A proline at the head of a helix sat among the hydrophobic side chains and flanking arginines of the binding site on DNA replication complex GINS protein sld5, from Schizosaccharomyces pombe. Variants of a 70-residue, four-helix minibinder were ranked against this site. All structures and binding outcomes here were computed rather than measured.

Target sequence: MEWDADDLLIEPTTEVENDYEDLCTQWVNERMAPDLLPFAEEIVSRVLDRIEAQRETLQLAIGTSSATSYRSVLMQTELERVKFVLRSYMRTRINKIDKYAQYIQSHPNLLLYLSSPERQYLLRHQQIVHRHYMDSFLREVPAKMNKLDDKVGNLSMVASPDMDTAVFCVVNESVEENFRVSENEYITLDKGDVLILRYSVISDYLRLGVVSLI

Starting design: SGGDDESDEEMKAHLRELAAEINEVAKTDKKDALLLLIYANRVLEPGPEFLEFFLSNLSPRALQIYNDLL

Predicted structure:
Amino acid sequence: MEWDADDLLIEPTTEVENDYEDLCTQWVNERMAPDLLPFAEEIVSRVLDRIEAQRETLQLAIGTSSATSYRSVLMQTELERVKFVLRSYMRTRINKIDKYAQYIQSHPNLLLYLSSPERQYLLRHQQIVHRHYMDSFLREVPAKMNKLDDKVGNLSMVASPDMDTAVFCVVNESVEENFRVSENEYITLDKGDVLILRYSVISDYLRLGVVSLI
Amino acid sequence: SGGDDESDEEMKAHLRELAAEINEVAKTDKKDALLLLIYANRVLEPGPEFLEFFLSNLSPRALQIYNDLL
Repeated sequence: MEWDADDLLIEPTTEVENDYEDLCTQWVNERMAPDLLPFAEEIVSRVLDRIEAQRETLQLAIGTSSATSYRSVLMQTELERVKFVLRSYMRTRINKIDKYAQYIQSHPNLLLYLSSPERQYLLRHQQIVHRHYMDSFLREVPAKMNKLDDKVGNLSMVASPDMDTAVFCVVNESVEENFRVSENEYITLDKGDVLILRYSVISDYLRLGVVSLI
Repeated sequence: SGGDDESDEEMKAHLRELAAEINEVAKTDKKDALLLLIYANRVLEPGPEFLEFFLSNLSPRALQIYNDLL
């Protein structure tokens, strides 16, 4: 008995639409924040489940006589959009991990922001890249420059994020108490407000979801 | 230029080890394998010969995961 192709082209539920929107929000937050944010593990996991389910549905639909239906094309377009945002989110994070590798390792609380695969790979990234570059560099540098390199090696050359950068943010939830922006300066955070603030001042509320970056 | 070969072989040894670990993860945890592959791809992108070597050491299952998403 032939199965019905319409059964394979199920429209997204409200939950699925929220997962995509949640990932986009995390992607923009990650792009606009100067430091590394906690990995959005639950959102990423749900998005990965959706990608797999939708890919399987499309493979079955494409193999039928209705393979070029309007719904198939829309479904394929949405799948590519979701994959693009996921890769973009991960690429943004990987760029920060690469840039701040030594800083992250010197701050154990930041290791908790990495997914387990990211932590494992950071340790390998450091071993592979550091050994490769240092071995190549040391072979090409004369002996007396190696002595100078030892002295420079005691200096911190670790890149760290600029926590004082100004960011645009939107308030998602009103906060009852006055919010301190500097030593003697307080403001209110009302739902829907768009503000320009130093990142260091707002970063805790970003991680709580009280604000989002734009 | 003769010293380059020793560093390259050490890097290739690490890449074989990384690929072997991803091949094992891919058997039971497709999501973690995918995340590891995205990171590996980004790290190795500047060195195409090392990326090619890494991909050649992936199991068919890990390579399928790589090709489906990346």

Each candidate was made from the working design, meaning the best so far, and compared with it. Residues belong to the binder unless marked as the target's.

His14Met replaced a helix 1 histidine that lay against target Ile128. It rendered the binder neither more nor less potent in predicted binding, and was not kept. The methionine touched target Arg124, Gln127 and Ile128, but the pose shifted and Ser7 and Met11 lost target His132, so gains and losses may have cancelled.

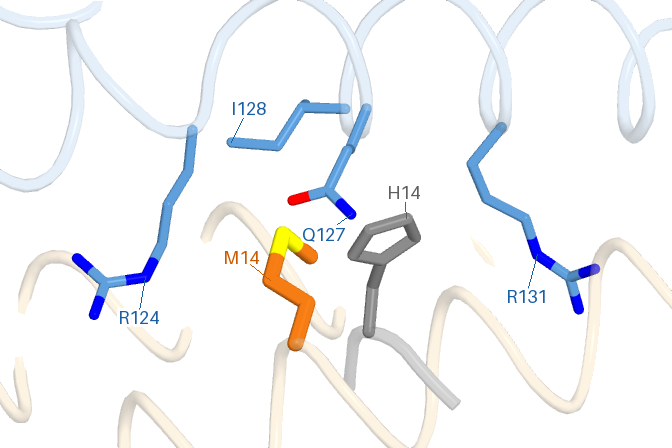
His14Met, with the old side chain in gray, the new one in orange, and target Arg124, Gln127, Ile128 and Arg131 in blue. Throughout, dashed lines are the polar contacts of just the one model drawn; the text goes by what most predictions agree on, which may be fewer bonds.

Asp4Glu, Glu10Trp and Met11His came together in helix 1, where Asp4 grazed target Arg139, Glu10 formed a salt bridge with target Arg131, and Met11 rested on target His132. The computed binding outlook was likely negative, and the set was dropped. In a shifted pose, Trp10 reached target Ile128, while Glu4 and His11 found no lasting partner. Losing the salt bridge and the methionine packing may have contributed.

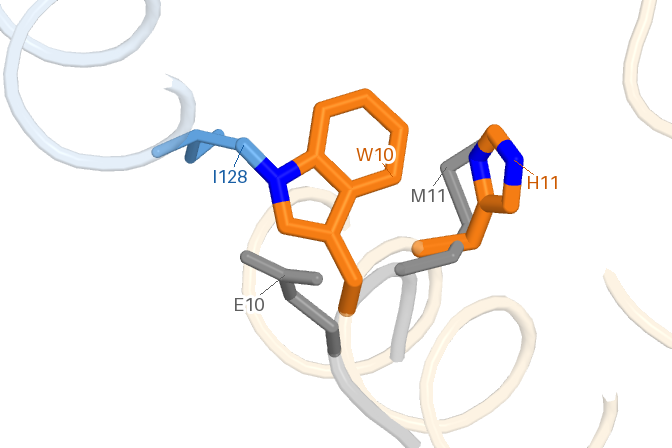
Glu10Trp and Met11His near target Ile128, with the old binder laid onto the new pose.

Asp8Leu in helix 1 was combined with Lys31Ala and Val43Asn in helix 2. Asp8 had skimmed target His132, and Val43 had touched target Tyr121. Lys31 had lain across target Leu48, hydrogen bonding to target Ser45 and pairing with target Asp49. With these applied, predicted binding was greatly reduced, and they were discarded. The binder could not be placed reliably, so new contacts were unknown. Removing the lysine's interactions and making a hydrophobic contact polar were both plausible causes.

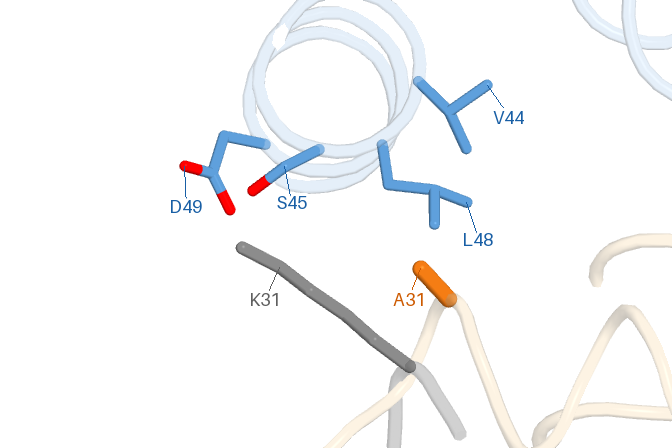
Lys31Ala beside target Val44, Ser45, Leu48 and Asp49.

Arg42Phe in helix 2 was paired with Leu70Phe at the C-terminus. Arg42 had hydrogen bonded to target Asn95 while pressing against the like charge of target Arg91, and Leu70 had touched target Arg87. The pair rendered the binder more potent in the predictions and entered the working design. Phe42 lay against target Arg87 and Arg91, and Phe70 stayed on target Arg87. Relief of charge repulsion was a likely reason, although neither substitution was tested alone.

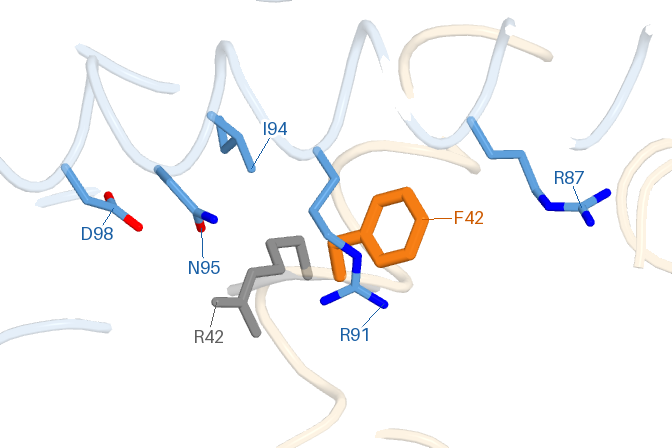
Arg42Phe among target Arg87, Arg91, Ile94 and Asn95.

Gly3Trp and Met11Leu altered helix 1, where Gly3 brushed target Arg139 and Met11 sat on target Val129 and His132. The predicted outlook was likely neutral, and neither was kept. Leucine preserved the methionine's contacts, as might be expected of a similar hydrophobic side chain, and the tryptophan never settled on the target.

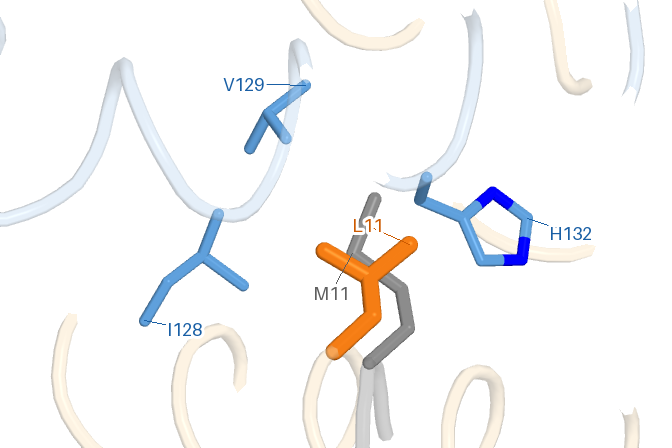
Met11Leu beside target Ile128, Val129 and His132.

Glu21Gln in helix 1 came with Leu36Met in helix 2. Glu21 had a salt bridge to target Arg124 and hydrogen bonds to target Gln120 and His125, while Leu36 touched target Pro117. With both applied, modelled binding was reduced, and the working design stood. Gln21 held only a hydrogen bond to target Arg124, Met36 stayed on the proline, and Asp4, Ser7 and Glu10 lost polar contacts. This wider loosening of helix 1 may have been the cost.

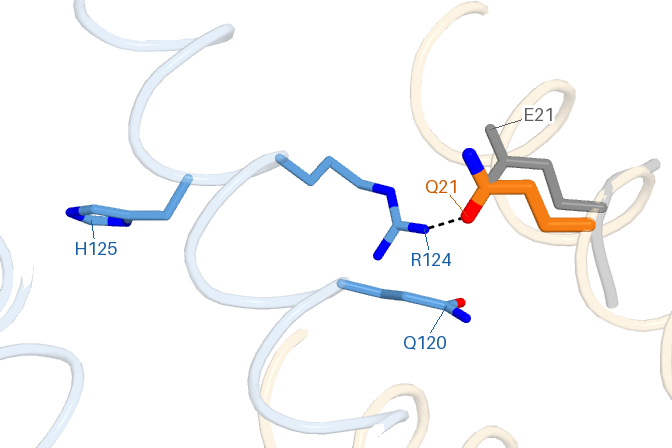
Glu21Gln facing target Gln120, Arg124 and His125.

Glu10Tyr, Ile38Leu and Pro46Leu changed, respectively, the partner of target Arg131, a helix 2 residue set against target Leu86 and Met90, and a loop residue at the edge of target Tyr133. They rendered the binder far less potent in predicted binding and were dropped. Tyr10 met target Arg131 and Asp135, Leu38 kept only target Met90, and Leu46 had no stable contact. Asp4 also left target Arg139 for the like charge of target Asp135. Poorer packing and repulsion could both have mattered.

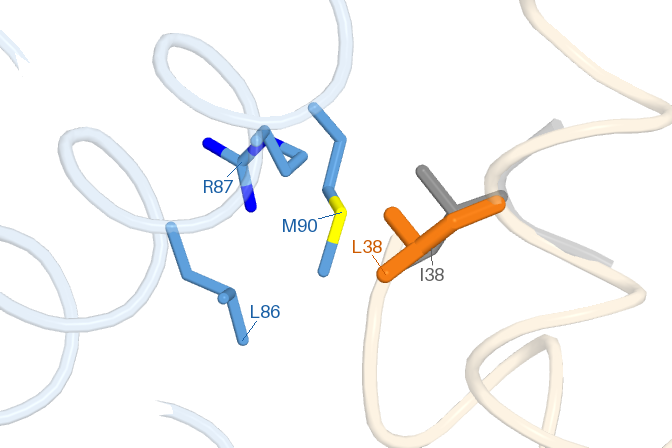
Ile38Leu beside target Leu86, Arg87 and Met90.

Asp8Glu, on the fringe of target His132, accompanied Tyr39Phe in helix 2. Tyr39 had contacted target Met90, Ile94, Pro117 and Glu118, hydrogen bonding to the last. The computed outlook was likely neutral, so the pair was left out. Glu8 remained peripheral, and Phe39 met target Ile94, Ile97, Glu118 and Tyr121, suggesting that the hydroxyl was dispensable in this largely hydrophobic patch.

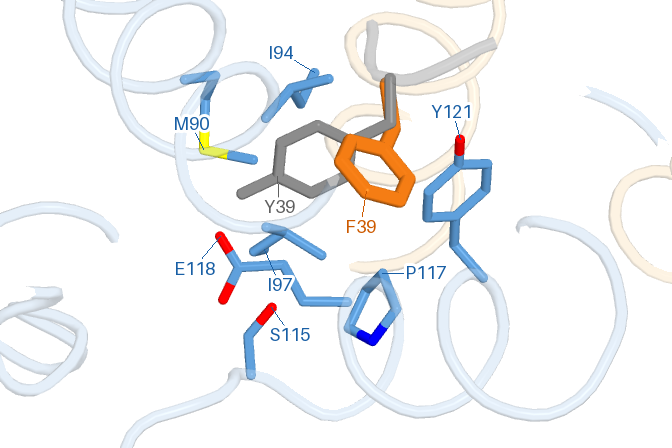
Tyr39Phe among target Met90, Ile94, Ile97, Pro117, Glu118 and Tyr121.

Asp4Ser alone replaced an aspartate that formed a salt bridge with target Arg139 in the working design. With it applied, predicted binding was maintained, and the working design was unchanged. Serine hydrogen bonded to the same arginine, apparently an adequate exchange.

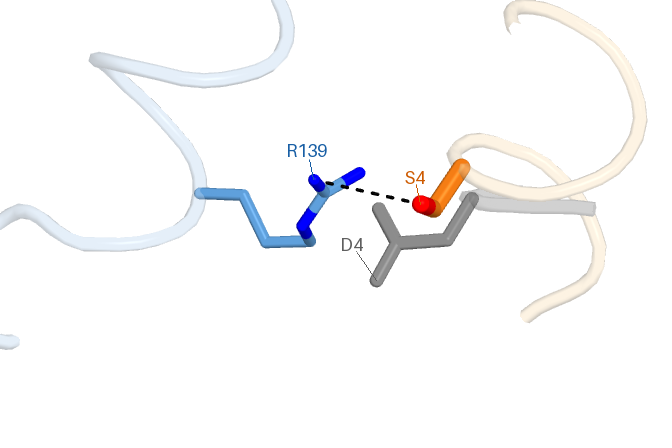
Asp4Ser next to target Arg139.

Asp4Ser was then combined with Leu36Met and Gly47Ser. Asp4 had paired with target Arg139, Leu36 had rested on target Pro117, and Gly47, in the loop after helix 2, had grazed target Tyr133. The combination rendered the binder more potent in the predictions and was carried forward. Each new residue kept its predecessor's neighbor, so the contacts did not explain the gain.

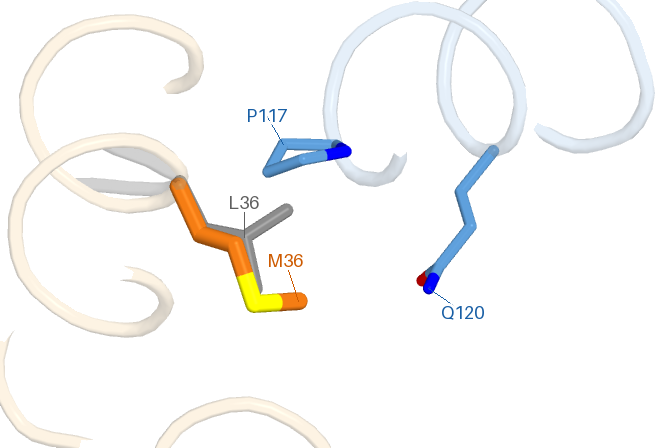
Leu36Met beside target Pro117 and Gln120.

His14Glu put an acid where the histidine had hydrogen bonded to target His125 and lain against it and target Ile128. The predicted outlook was strongly negative, and histidine stayed. Glu14 gained a salt bridge to target Arg124, but Glu10 lost its own to target Arg131 and approached target Asp135, while Ser7 lost its hydrogen bond. The new charge pair probably came at the expense of the fit along helix 1.

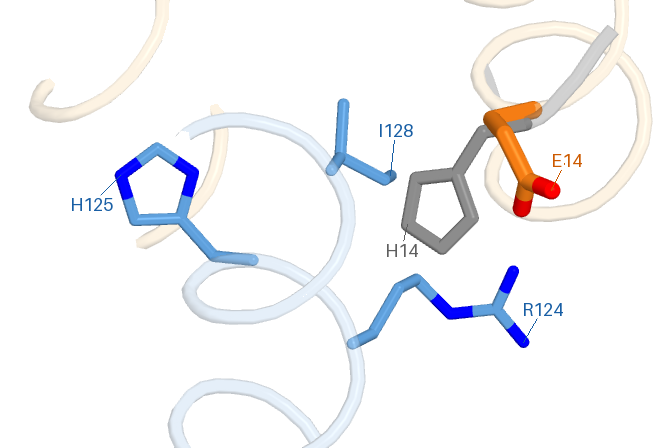
His14Glu facing target Arg124, His125 and Ile128.

Glu21Thr shortened the side chain that paired with target Arg124. With it applied, binding was expected to be maintained, and it was not adopted. Threonine scarcely reached target Gln120 and Arg124, which implied that this salt bridge added little and that its loss alone did not account for the earlier Glu21Gln candidate.

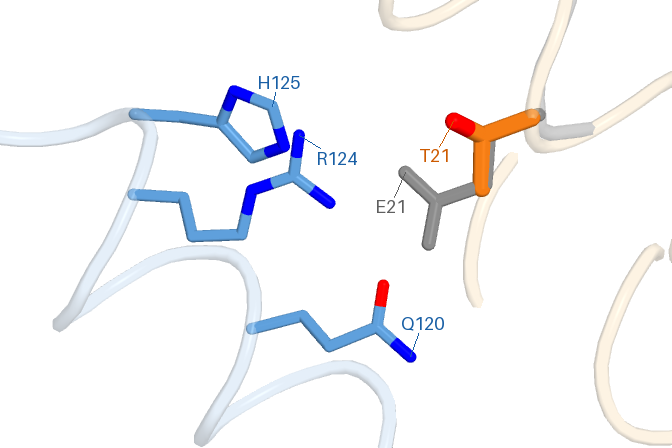
Glu21Thr near target Gln120, Arg124 and His125.

Glu21Tyr, Lys31Ile and Ser47Trp replaced that same glutamate, the lysine engaging target Ser45, Leu48 and Asp49, and the serine bordering target Tyr133. They rendered the binder far less potent in modelled binding and were discarded. Tyr21 touched target Gln120 and Trp47 spread over target Val129, His132 and Tyr133, but Ile31 hardly reached the lysine's partners. As with Lys31Ala, loss of the lysine was a suspect, though the bulky tryptophan may also have cost Val43 its backbone hydrogen bond to target Tyr133.

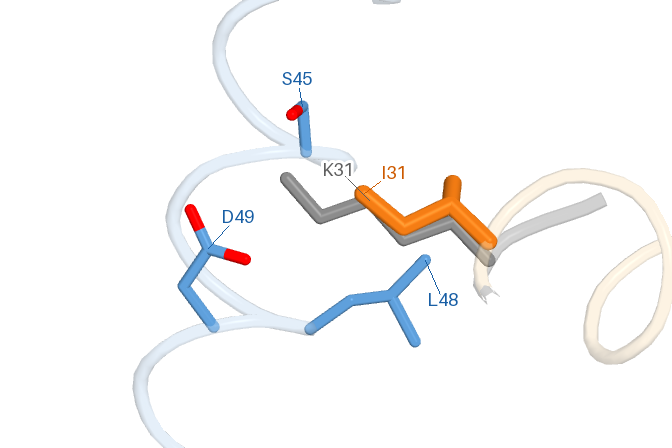
Lys31Ile beside target Ser45, Leu48 and Asp49.

Tyr39Ile alone exchanged the ring lying on target Met90, Ile94, Pro117 and Glu118 for a branched aliphatic side chain. The computed outlook was likely positive, and it joined the working design. Isoleucine kept those neighbors and added target Tyr121, while Phe42 reached target Ile94. The more compact residue presumably let helix 2 fit the hydrophobic patch more closely.

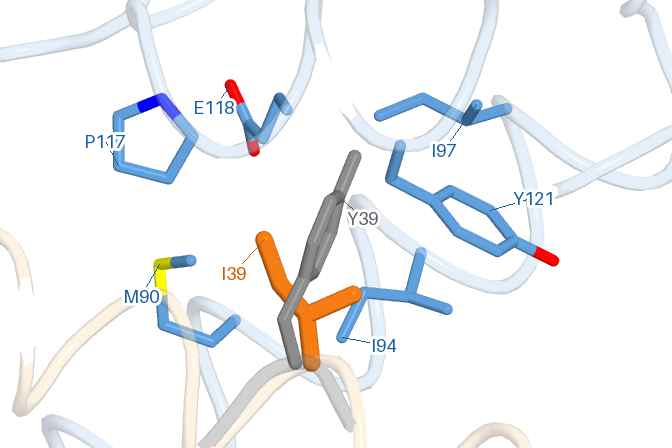
Tyr39Ile among target Met90, Ile94, Pro117, Glu118 and Tyr121.

Asp8Asn, Glu10Ile and Leu18Gln all fell in helix 1. Asp8 and Glu10 had only brushed target His132 and Arg131, respectively, and Leu18 had leaned on target His125. With these applied, predicted binding was reduced, and none was kept. Asn8 had no lasting contact, Ile10 touched target Arg131, and Gln18 moved to target Arg124. Ser7 and Met11 lost their hold around target His132, again suggesting a less well seated helix.

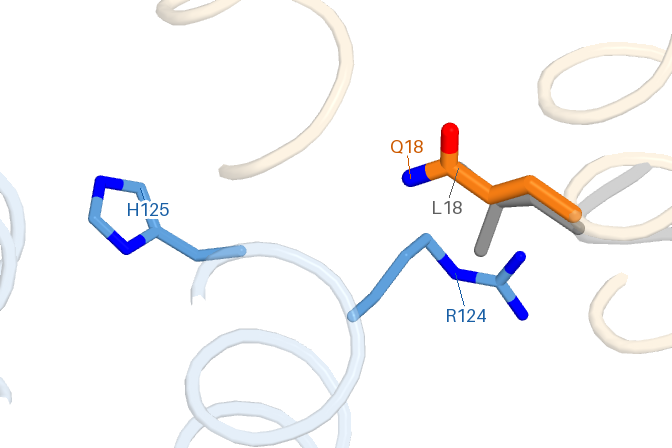
Leu18Gln near target Arg124 and His125.

Glu21His, Phe42His and Pro46Asp were tried together. Glu21 had bonded to target Gln120 and Arg124, Phe42 had covered target Arg87, Arg91 and Ile94, and Pro46 had touched target Tyr133. They rendered the binder neither more nor less potent in the predictions and were set aside. His21 kept the bond to target Gln120, and Asp46 made no steady contact. His42 stayed on target Ile94 and hydrogen bonded to target Arg91 and Asn95, so a polar, largely uncharged ring seemed acceptable there.

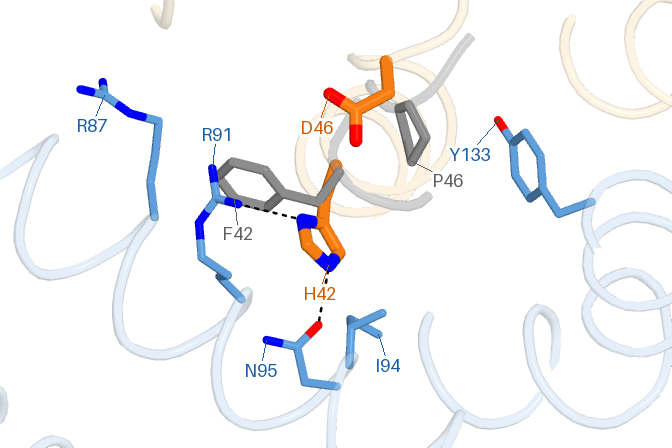
Phe42His and Pro46Asp with target Arg87, Arg91, Ile94, Asn95 and Tyr133.

Asp32Tyr in helix 2 and Phe70Lys changed residues resting on target Pro117 and Arg87, respectively. The modelled outlook was likely neutral, and the working design stood. Tyr32 covered target Ser116 and Pro117, and Lys70 made a backbone hydrogen bond to target Lys83. The terminal ring appeared replaceable.

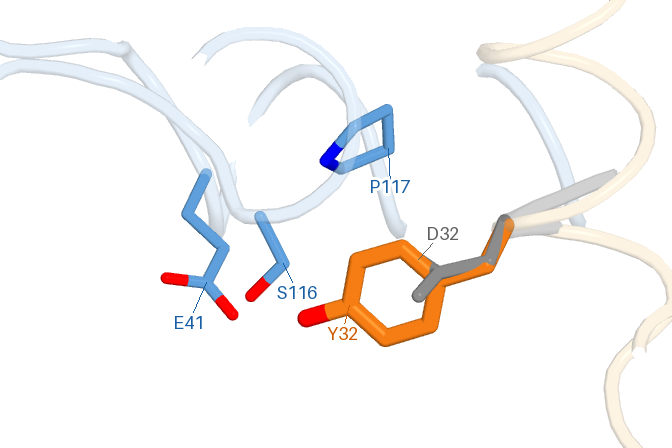
Asp32Tyr near target Glu41, Ser116 and Pro117.

Ile39Val, Phe42Gln and Phe70Leu trimmed the isoleucine in the patch around target Ile94, the ring over target Arg91, and the ring on target Arg87. With these applied, predicted binding was maintained, and they were not carried forward. Val39 retained target Ile94 and Tyr121, and the Leu70 backbone bonded to target Arg87. Gln42 hydrogen bonded to target Asn95 and the backbone of target Arg91, perhaps offsetting the lost packing.

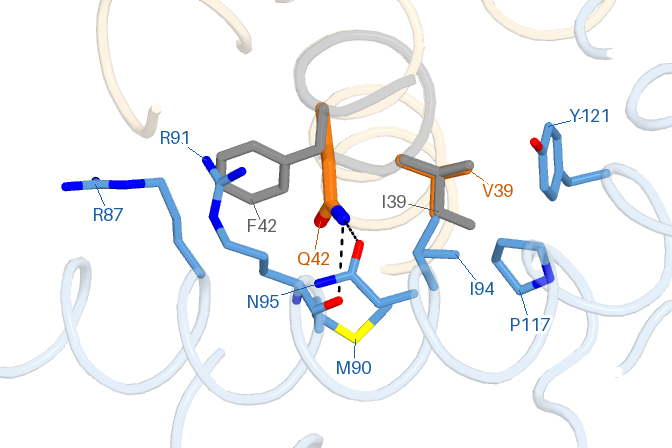
Ile39Val and Phe42Gln among target Arg87, Met90, Arg91, Ile94, Asn95 and Tyr121.

The best design overall carried Asp4Ser, Leu36Met, Tyr39Ile, Arg42Phe, Gly47Ser and Leu70Phe. It ranked far above the start in predicted binding, with a confidently modelled interface.

Final design: SGGSDESDEEMKAHLRELAAEINEVAKTDKKDALLMLIIANFVLEPSPEFLEFFLSNLSPRALQIYNDLF

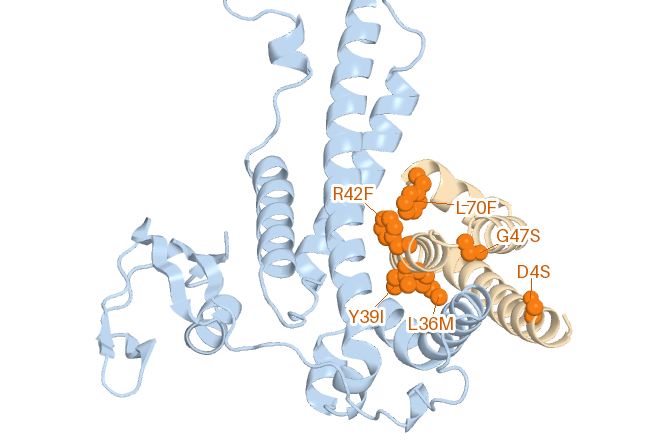
The whole final complex, with the target in pale blue, the binder in pale orange, and side chains that differ from the start as orange spheres.

The predictions favored a binder whose helix 2 laid a hydrophobic face, formed by Leu35, Met36, Ile38, Ile39 and Val43, across target Leu86, Met90, Ile94, Pro117 and Tyr121. At position 39, compact isoleucine outranked tyrosine. Position 42, beside target Arg91, appeared to want an uncharged side chain, with phenylalanine, histidine and glutamine all occurring in comparably ranked candidates. Lysine at 31, opposite target Asp49, seemed worth keeping, as did Ile38 and Val43: every candidate that altered them ranked far lower, although always with other substitutions present.

Along helix 1, the predictions favored methionine or leucine at 11, histidine or methionine at 14, and leucine at 18, facing the target helix from His125 to His132. Positions 4, 21, 32 and 70 tolerated some variety. The results argued against an acid at 14 and, less directly, against a positive charge at 42, polar replacements at 11, 18 or 43, and large aromatic residues at 10.